User: How does a nanobody grip a helical surface where a few hydrophobic side chains lie among hydroxyl groups and charges? It has to cover the greasy spots while replacing the water around their polar neighbours. The target is a helix-turn-helix domain-containing protein from Listeria.

Target sequence: MTKRKIDIKLNELLYKKNMSLTKLSVLTGIEIARLSELANNKKKSIYLEHICKIAEVLEIEDIQDFFQLERDEQLNYKEKKKQNYDDK

Starting nanobody: QVQLVESGGGLVQAGGSLRLSCTASGRTFSKINIAWFRQAPGKERDRVSAIDKDGEGTWYHDSVKGRFTISRDNAKNTVYLQMNSLKPEDTAVYYCAAFGDDDDYYYGDKYYWGQGTQVTVSS

Folding the sequences together gives this model.
């Protein structure tokens, strides 16, 4: 049975939309600490209403823009280490 | 560090108006965002409104939309909360809080609080 995890793509969305975390906090009414925890994947739970508020502000239509369901840890680590590090 | 002083609270009749002021000391005011919170006795502190550092982004809790207006005057280092059509349920201690783009680097996800000002709306 292949283990799975969810990756939250908030920082990527902010970059694409040229929006700061602080500005998002103002516009959504979500506390900055909560957004920081979400952006850094520090919590295992989220409020669905927060996703809705963020989507309204960022004009996101597809839930897949927030989340990526990943297979096991090794695939994630392999892609992170080899493909993206050298391009920067 | 930023220091915040609230003023403008008081006792007012229902339907009346008050303007709260939040004055910051120091030169960092143009780099910070301000939120107003309120806390009624026995209740949690709730965010009422917020304004970003450039004054373009604002937010209001649904319970105050259309009645409250947030604004800032960077020349005076002051954020205002104009409160109109006040109701008894608006009675609370109102706090201003600073957050965000401060040169003090540790504090990106924390609030710096003022001491609060009491607003009492009589029915």
């Amino acid at each position: 049975m292949t283990k799975r995890k969810i990756d939250i793509k908030l920082n990527e969305l902010l970059y694409k939309k040229n929006m700061s975390l602080t500005k998002l906090s103002v516009l959504t009414g979500i506390e900055i600490a909560r957004l920081s925890e979400l952006a850094n994947n520090k919590k295992k739970s989220i409020y669905l209403e927060h996703i809705c508020k963020i989507a309204e502000v960022l004009e996101i239509e597809d839930i897949q823009d927030f989340f990526q369901l990943e297979r096991d840890e090794q695939l994630n680590y392999k892609e992170k280490k080899k493909q993206n590090y050298d391009d920067k | 560090q930023v220091q915040l002083v609230e003023s403008g609270g008081g006792l007012v009749q229902a339907g009346g108006s008050l303007r709260l002021s939040c004055t910051a000391s120091g030169r960092t005011f143009s780099k910070i965002n301000i939120a107003w919170f309120r806390q009624a006795p026995g209740k949690e502190r709730d965010r009422v409104s917020a304004i970003d550092k450039d004054g373009e982004g604002t937010w209001y809790h649904d319970s105050v939309k259309g009645r409250f207006t947030i604004s800032r005057d960077n020349a005076k280092n002051t954020v205002y909360l104009q409160m109109n059509s006040l109701k008894p349920e608006d009675t609370a201690v109102y706090y201003c809080a600073a957050f965000g783009d401060d040169d003090d680097y540790y504090y990106g996800d924390k609030y710096y609080w003022g001491q609060g000002t009491q607003v009492t709306v009589s029915s």

Advisor: All structures and outcomes here are computed predictions, with no experimental check. At the start, the nanobody's Phe99 covers target Thr22, Val26 and Ile32, and its Asp52 pairs with target Lys23. Residues belong to the nanobody unless marked as the target's. Each trial modifies the best design so far, called the template.

User: The first trial makes G100S and G108A in CDR3. Gly100 grazes target Thr22, and Gly108 has no lasting contact. What happens?

Advisor: Predicted affinity increases, and this becomes the template. Neither position gains a contact, but Asn33 and Arg47 add hydrogen bonds to target Thr22 and Ser25, respectively, and Phe37 meets target Glu31. Replacing flexible glycines may steady the loop.

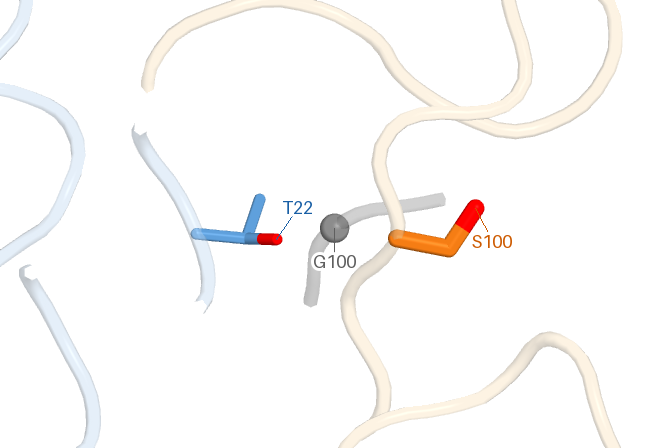
G100S beside target Thr22, with the old side chain gray, the new one orange and target residues blue. Here and below, any dashes link polar atoms that lie close in one sampled model; only those that persist from model to model count as bonds in the text.

User: What about A50L and G57L in CDR2? Ala50 rests against target Val26, while Gly57 skims target Val26 and Leu27.

Advisor: The variant ranks lower. Leu57 reaches target Lys23, but the pose shifts and Leu50 hardly meets target Val26. The added bulk probably fits poorly against this helix.

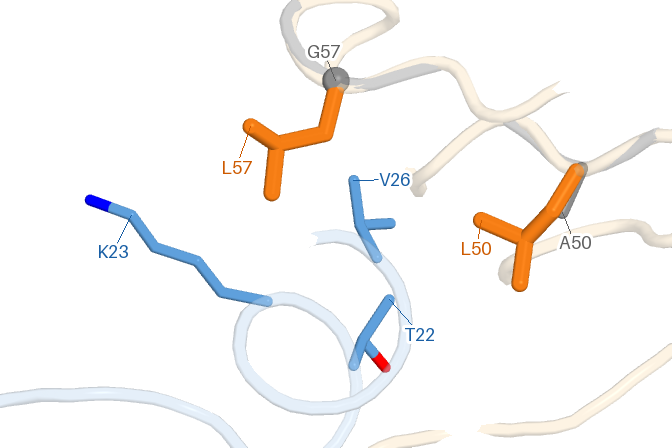
G57L and A50L near target Thr22, Lys23 and Val26, with the old binder laid onto the new pose.

User: And N33S with Y106G? Asn33 in CDR1 hydrogen-bonds to target Thr22 and touches target Val26; Tyr106 in CDR3 lies against target Thr22 and Ile32.

Advisor: The pair is predicted to be neutral, so the template stays. Ser33 keeps only faint contact and Gly106 has nothing steady, while Asp109 meets target Ser36. The contacts don't explain why the losses cost so little.

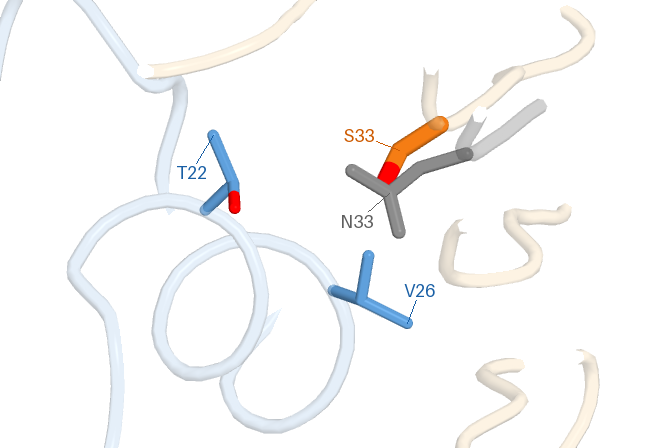
N33S beside target Thr22 and Val26.

User: How do G57D and D109N fare? Gly57 only brushes the target, and Asp109 in CDR3 has no consistent partner in this template.

Advisor: They bring a predicted loss. Yet Asp57 forms a salt bridge with target Lys23 and touches target Leu27, and Asn109 hydrogen-bonds to target Ser36. These polar contacts may not repay the cost of shedding water, or position 57 may need glycine's backbone freedom.

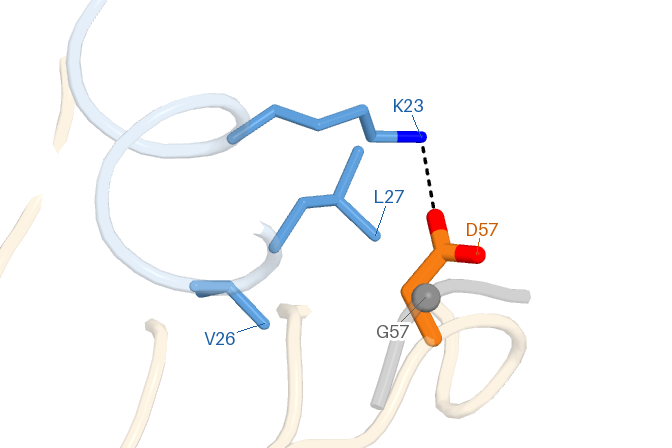
G57D with target Lys23, Val26 and Leu27.

User: Take I32L and I51M. The nanobody's own Ile32, in CDR1, makes no stable target contact, and Ile51 in CDR2 grazes target Val26.

Advisor: This ranks higher, and both changes enter the template. Neither adds a contact itself, but Phe99 now meets target Ile32, and Tyr105 covers target Thr22 and Ile32, while Phe37 leaves target Glu31. The effect looks indirect, perhaps through how the loops settle.

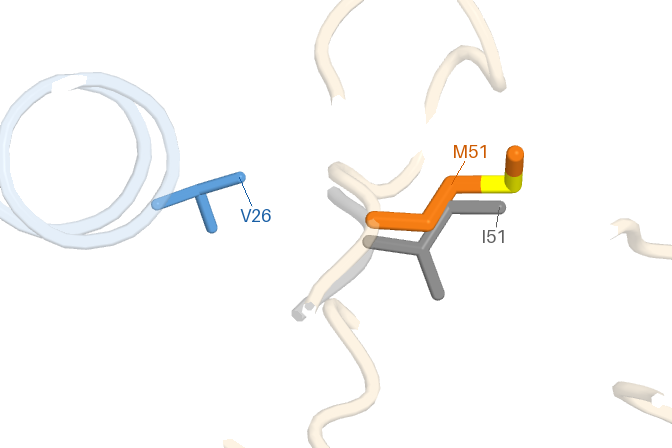
I51M beside target Val26.

User: What do D52Y and G57A do in CDR2? Asp52 has its salt bridge to target Lys23 and touches target Val26; Gly57 still skims target Val26 and Leu27.

Advisor: Predicted affinity decreases sharply. Tyr52 hydrogen-bonds to target Ser20, Ala57 touches target Lys23 and Leu27, and Asp54 takes over the salt bridge. However, Asn33 loses its hold on target Thr22 and Val26, and Ala50 also leaves that valine. The new contacts seem to displace more useful ones.

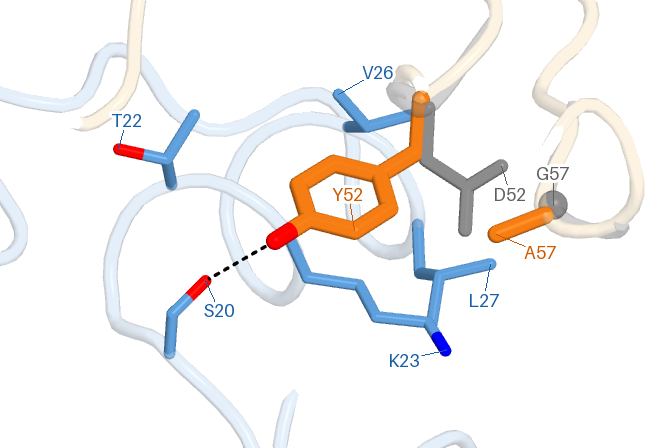
D52Y and G57A with target Ser20, Thr22, Lys23, Val26 and Leu27.

User: Suppose N33S comes with F99Y. Both old residues contact target Thr22 and Val26, and Phe99 in CDR3 also reaches target Ile32.

Advisor: That is predicted to destabilize the complex greatly. Tyr99 adds a hydrogen bond to target Ser25, but Asp101 loses one to target Ser20 and Tyr105 one to target Ser36. Since N33S appeared in a neutral pair, the extra hydroxyl is the likelier cause, although that was on another template.

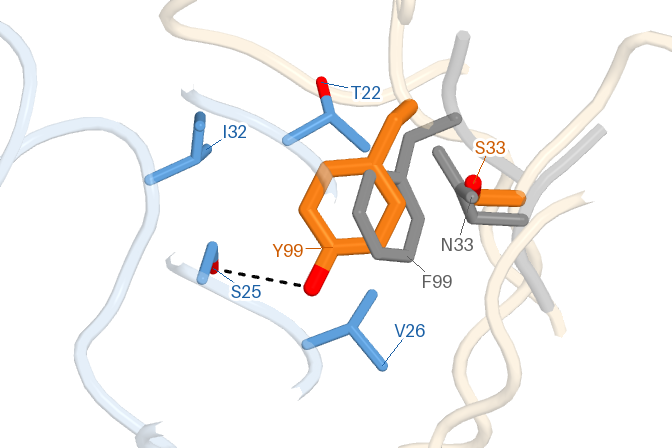
F99Y and N33S with target Thr22, Ser25, Val26 and Ile32.

User: What if D52Y is paired with M51I? Met51 brushes target Val26, and Asp52 contacts target Lys23 and Val26.

Advisor: Predicted affinity is about the same, and the template stands. Tyr52 lies against both target residues and hydrogen-bonds to target Ser20. The Asp52 salt bridge thus appears replaceable. This casts suspicion on G57A in the earlier pair, though M51I could be compensating here.

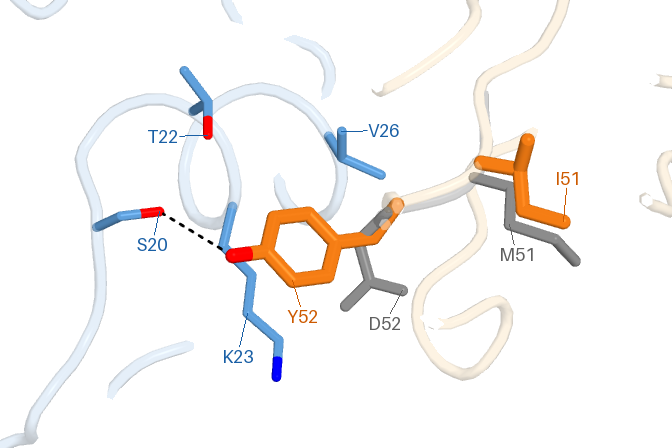
D52Y and M51I with target Ser20, Thr22, Lys23 and Val26.

User: Consider D52E and Y105R. Asp52 pairs with target Lys23. Tyr105 in CDR3 covers target Thr22 and Ile32, and its backbone hydrogen-bonds to target Ser36.

Advisor: The predicted loss is large, and the nanobody has no reliable placement from which to read contacts. Arginine may be a poor substitute for a ring over hydrophobic surface, and glutamate may carry its charge too far out.

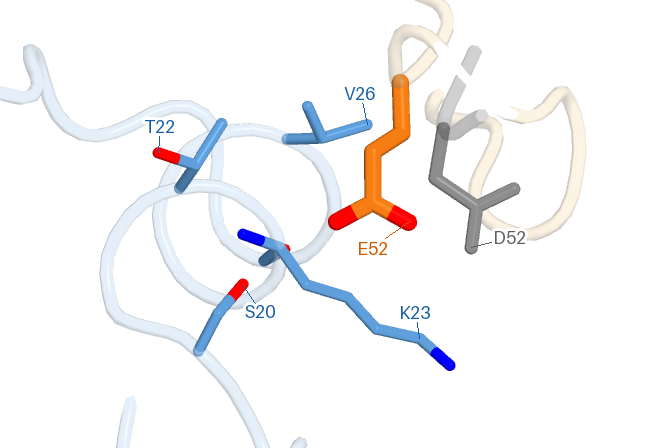
D52E with target Ser20, Thr22, Lys23 and Val26.

User: And G57W with Y105M? These replace the glycine near target Val26 and Leu27 and the ring over target Thr22 and Ile32.

Advisor: The design ranks far lower, with no trustworthy binding geometry. Tryptophan could crowd CDR2, while methionine lacks tyrosine's flat face. Either could be responsible.

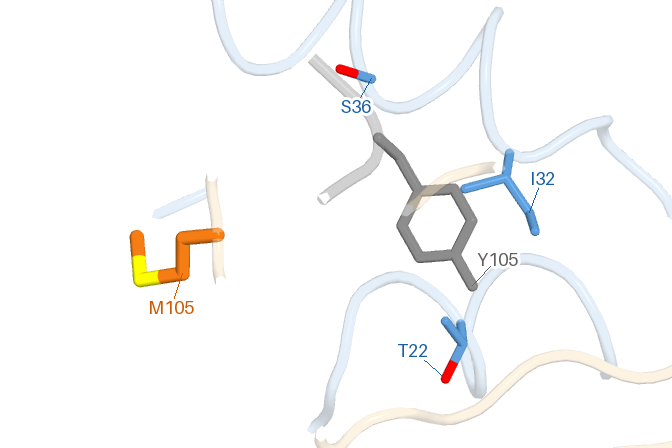
Y105M near target Thr22, Ile32 and Ser36, with the variant laid onto the template's pose.

User: What about F99I and D109S? Phe99 spans target Thr22, Val26 and Ile32. Asp109 now hydrogen-bonds to the backbone of target Ile32 and Ala33, close to the like charge of target Glu31.

Advisor: They are predicted to be strongly deleterious, and the pose is uncertain. Any relief of charge repulsion is apparently outweighed, perhaps by losing the broad ring or the bonds to the target's backbone.

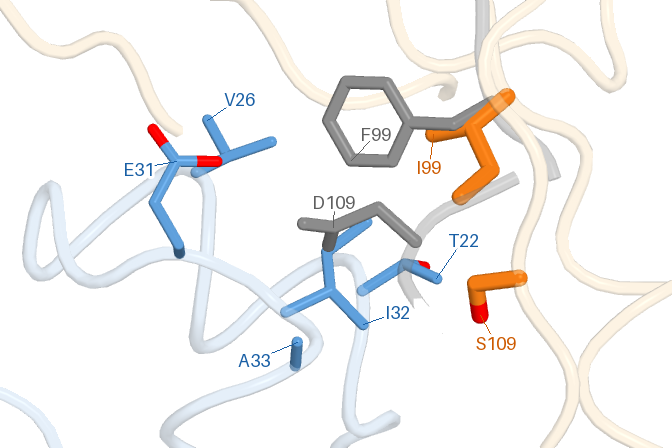
D109S and F99I near target Thr22, Val26, Glu31, Ile32 and Ala33, overlaid on the template's pose.

User: How about W59Q and D101L? Trp59 in CDR2 lies over target Gly29, and Asp101 in CDR3 hydrogen-bonds to target Ser20 and Thr22.

Advisor: Predicted affinity decreases steeply, and no dependable arrangement emerges. Leucine's side chain cannot accept hydrogen bonds, and glutamine probably covers the exposed backbone at a glycine less well than a flat ring does.

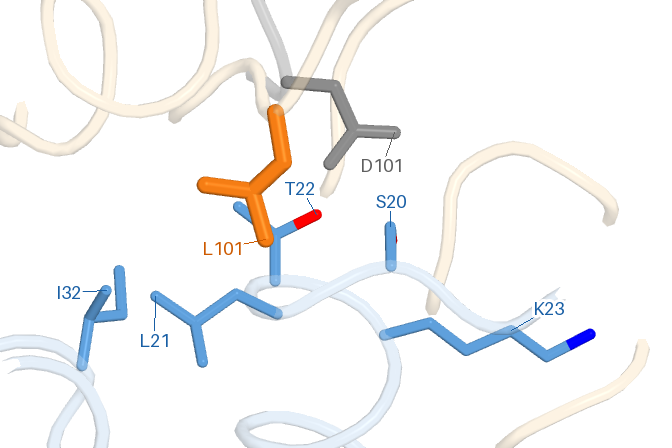
D101L near target Ser20, Leu21, Thr22, Lys23 and Ile32, overlaid on the template's pose.

User: What follows from D52G and D54G? Asp52 contacts target Lys23 and Val26, whereas Asp54 has no regular partner.

Advisor: A large predicted loss follows, with the pose unresolved. Removing both carboxylates may weaken attraction to target Lys23, and the glycines may loosen CDR2. Unlike tyrosine, glycine at 52 offers no side chain in exchange for the charge.

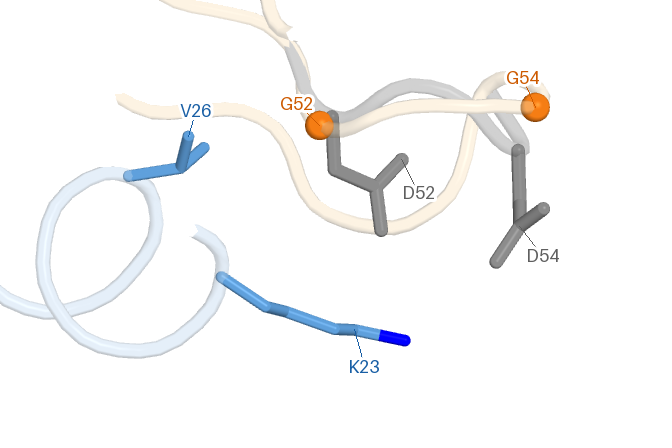
D52G and D54G near target Lys23 and Val26, overlaid on the template's pose.

User: And M51I with K110G? Met51 grazes target Val26, and Lys110 in CDR3 has no persistent contact.

Advisor: The pair is predicted to stabilize the complex and becomes the template. Neither position gains a contact. Phe37 returns to target Glu31 and Asp109 no longer sits near that charge, although Phe99 and Asp109 lose contacts with target Ile32. Gly110 may let CDR3 relax, but its effect is not isolated.

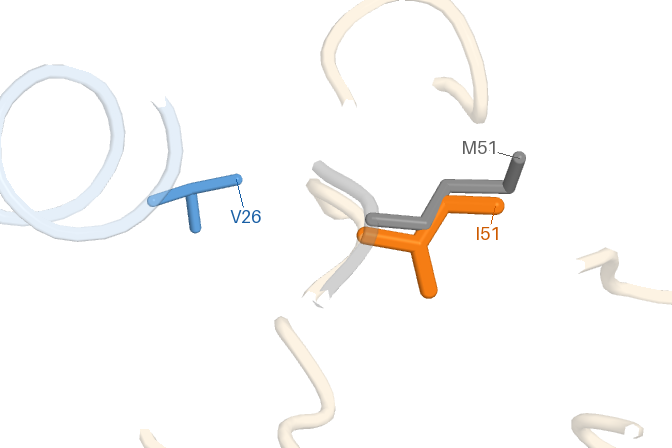
M51I beside target Val26.

User: Consider W59Y and A108W. Trp59 now covers target Thr28 and Gly29 and hydrogen-bonds to that threonine's backbone. Ala108 just reaches target Ala33.

Advisor: This ranks lower. Tyr59 covers the same residues without the hydrogen bond, and Trp108 gains nothing. Arg47 loses its bond to the backbone of target Val26, and Glu56 its salt bridge to target Lys23. Tryptophan's ring NH may help align this edge of the interface.

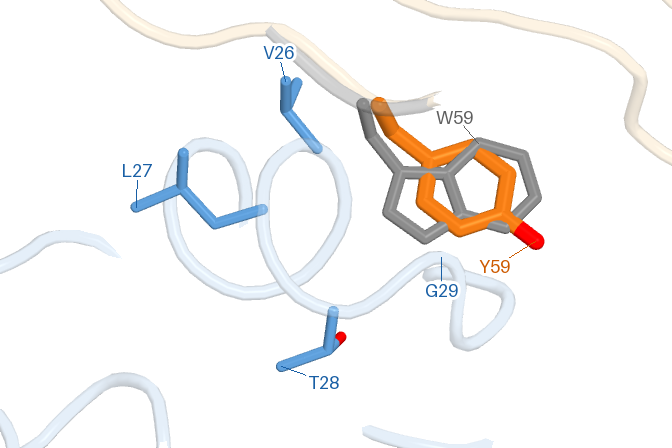
W59Y with target Val26, Leu27, Thr28 and Gly29.

User: What of D101G and Y111F in CDR3? Asp101 bonds to target Ser20 and Thr22; Tyr111 hydrogen-bonds to target Glu31 and touches target Ile32.

Advisor: They are predicted to be highly deleterious, leaving no credible pose. Each removes a hydrogen-bonding group, so the loop plausibly loses anchors on both sides of the hydrophobic patch.

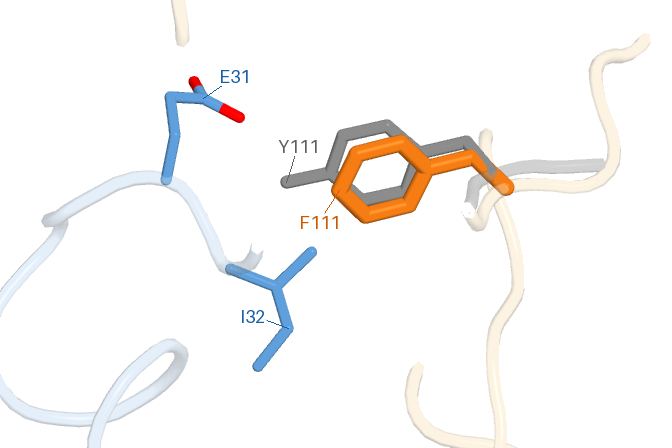
Y111F near target Glu31 and Ile32, overlaid on the template's pose.

User: How do I51L and D101F compare? Ile51 skims target Val26, and Asp101 holds target Ser20 and Thr22.

Advisor: Predicted affinity decreases greatly. Leu51 remains marginal, Phe101 only grazes target Thr22, and Tyr105 lifts off target Thr22 and Ile32. The aspartate's hydrogen bonds may also position the nearby tyrosine.

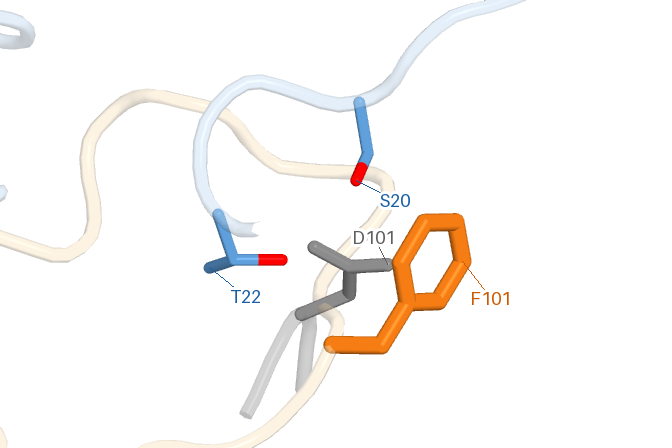
D101F beside target Ser20 and Thr22.

User: What about exchanging rings, with F99W and Y105H? Phe99 covers target Thr22 and Val26, and Tyr105 contacts target Thr22, Ile32 and Ser36.

Advisor: The variant ranks much lower. Trp99 reaches more of the target and bonds to the backbone of target Thr22, but His105 keeps only target Ile32, and Tyr106 loses its backbone bond to target Lys42. A larger ring at 99 may displace the loop, or histidine may cover too little.

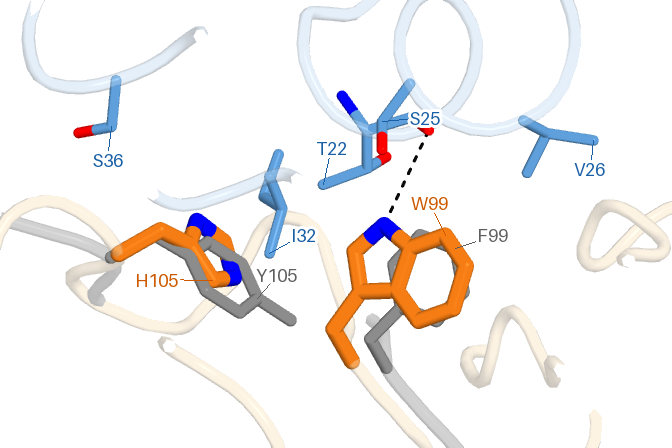
F99W and Y105H with target Thr22, Ser25, Val26, Ile32 and Ser36.

User: And S100T with Y111F? Ser100 brushes target Thr22, while Tyr111 bonds to target Glu31 and leans on target Ile32.

Advisor: The result is a large predicted loss, with no convincing placement. Both pairs containing Y111F fare this way, suggesting that the hydroxyl matters, though branched Thr100 could also strain the loop.

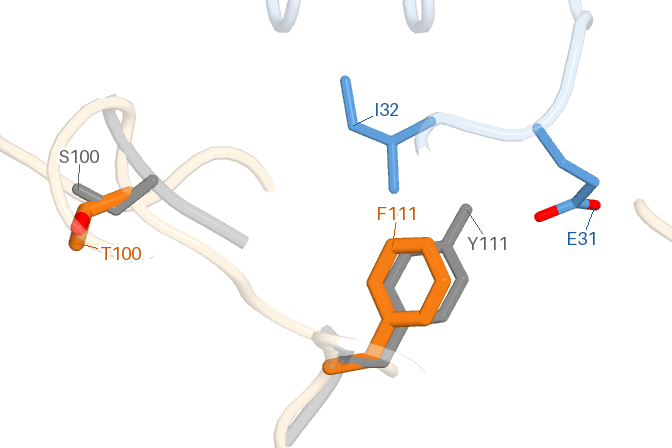
Y111F and S100T near target Glu31 and Ile32, overlaid on the template's pose.

User: Which design is best overall?

Advisor: It carries I32L, G100S, G108A and K110G, with position 51 back to isoleucine. It ranks far higher than the start, and its predicted interface is moderately confident. None of these changes makes a substantial target contact, so they probably act through loop shape.

Final nanobody: QVQLVESGGGLVQAGGSLRLSCTASGRTFSKLNIAWFRQAPGKERDRVSAIDKDGEGTWYHDSVKGRFTISRDNAKNTVYLQMNSLKPEDTAVYYCAAFSDDDDYYYADGYYWGQGTQVTVSS

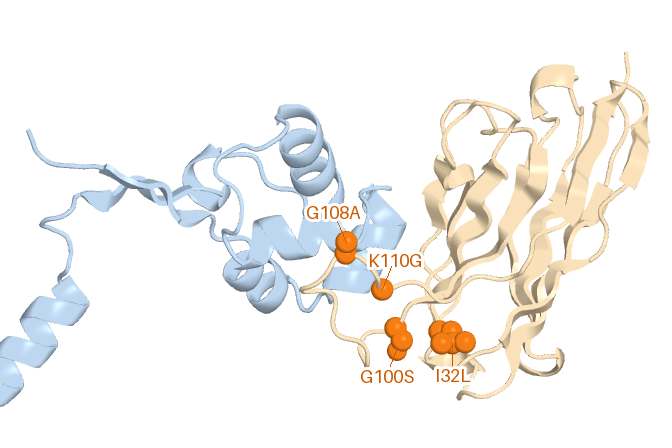
The final complex, with the target pale blue, the nanobody pale orange and side chains that differ from the start as orange spheres.

User: So what does this target want from a binder?

Advisor: The predictions favor aromatic cover for target Thr22, Val26 and Ile32, supplied by Phe99, Tyr105 and Tyr111, with polar anchors around it. Asp101 offers a short carboxylate to target Ser20 and Thr22, Asn33 also bonds to that threonine, and Tyr111 bonds to target Glu31. Trp59 and framework Arg47 hold the target's backbone near the end of the helix. Asp52 and Glu56 complement target Lys23, although tyrosine at 52 is tolerated in one pairing.

The predictions disfavor pairs that replace Gly57, Trp59, Phe99, Asp101, Tyr105 or Tyr111, even with similar residues, though paired changes leave individual blame uncertain. They favor keeping those residues, avoiding extra bulk against the helix, and making modest changes at loop positions that support the contacts.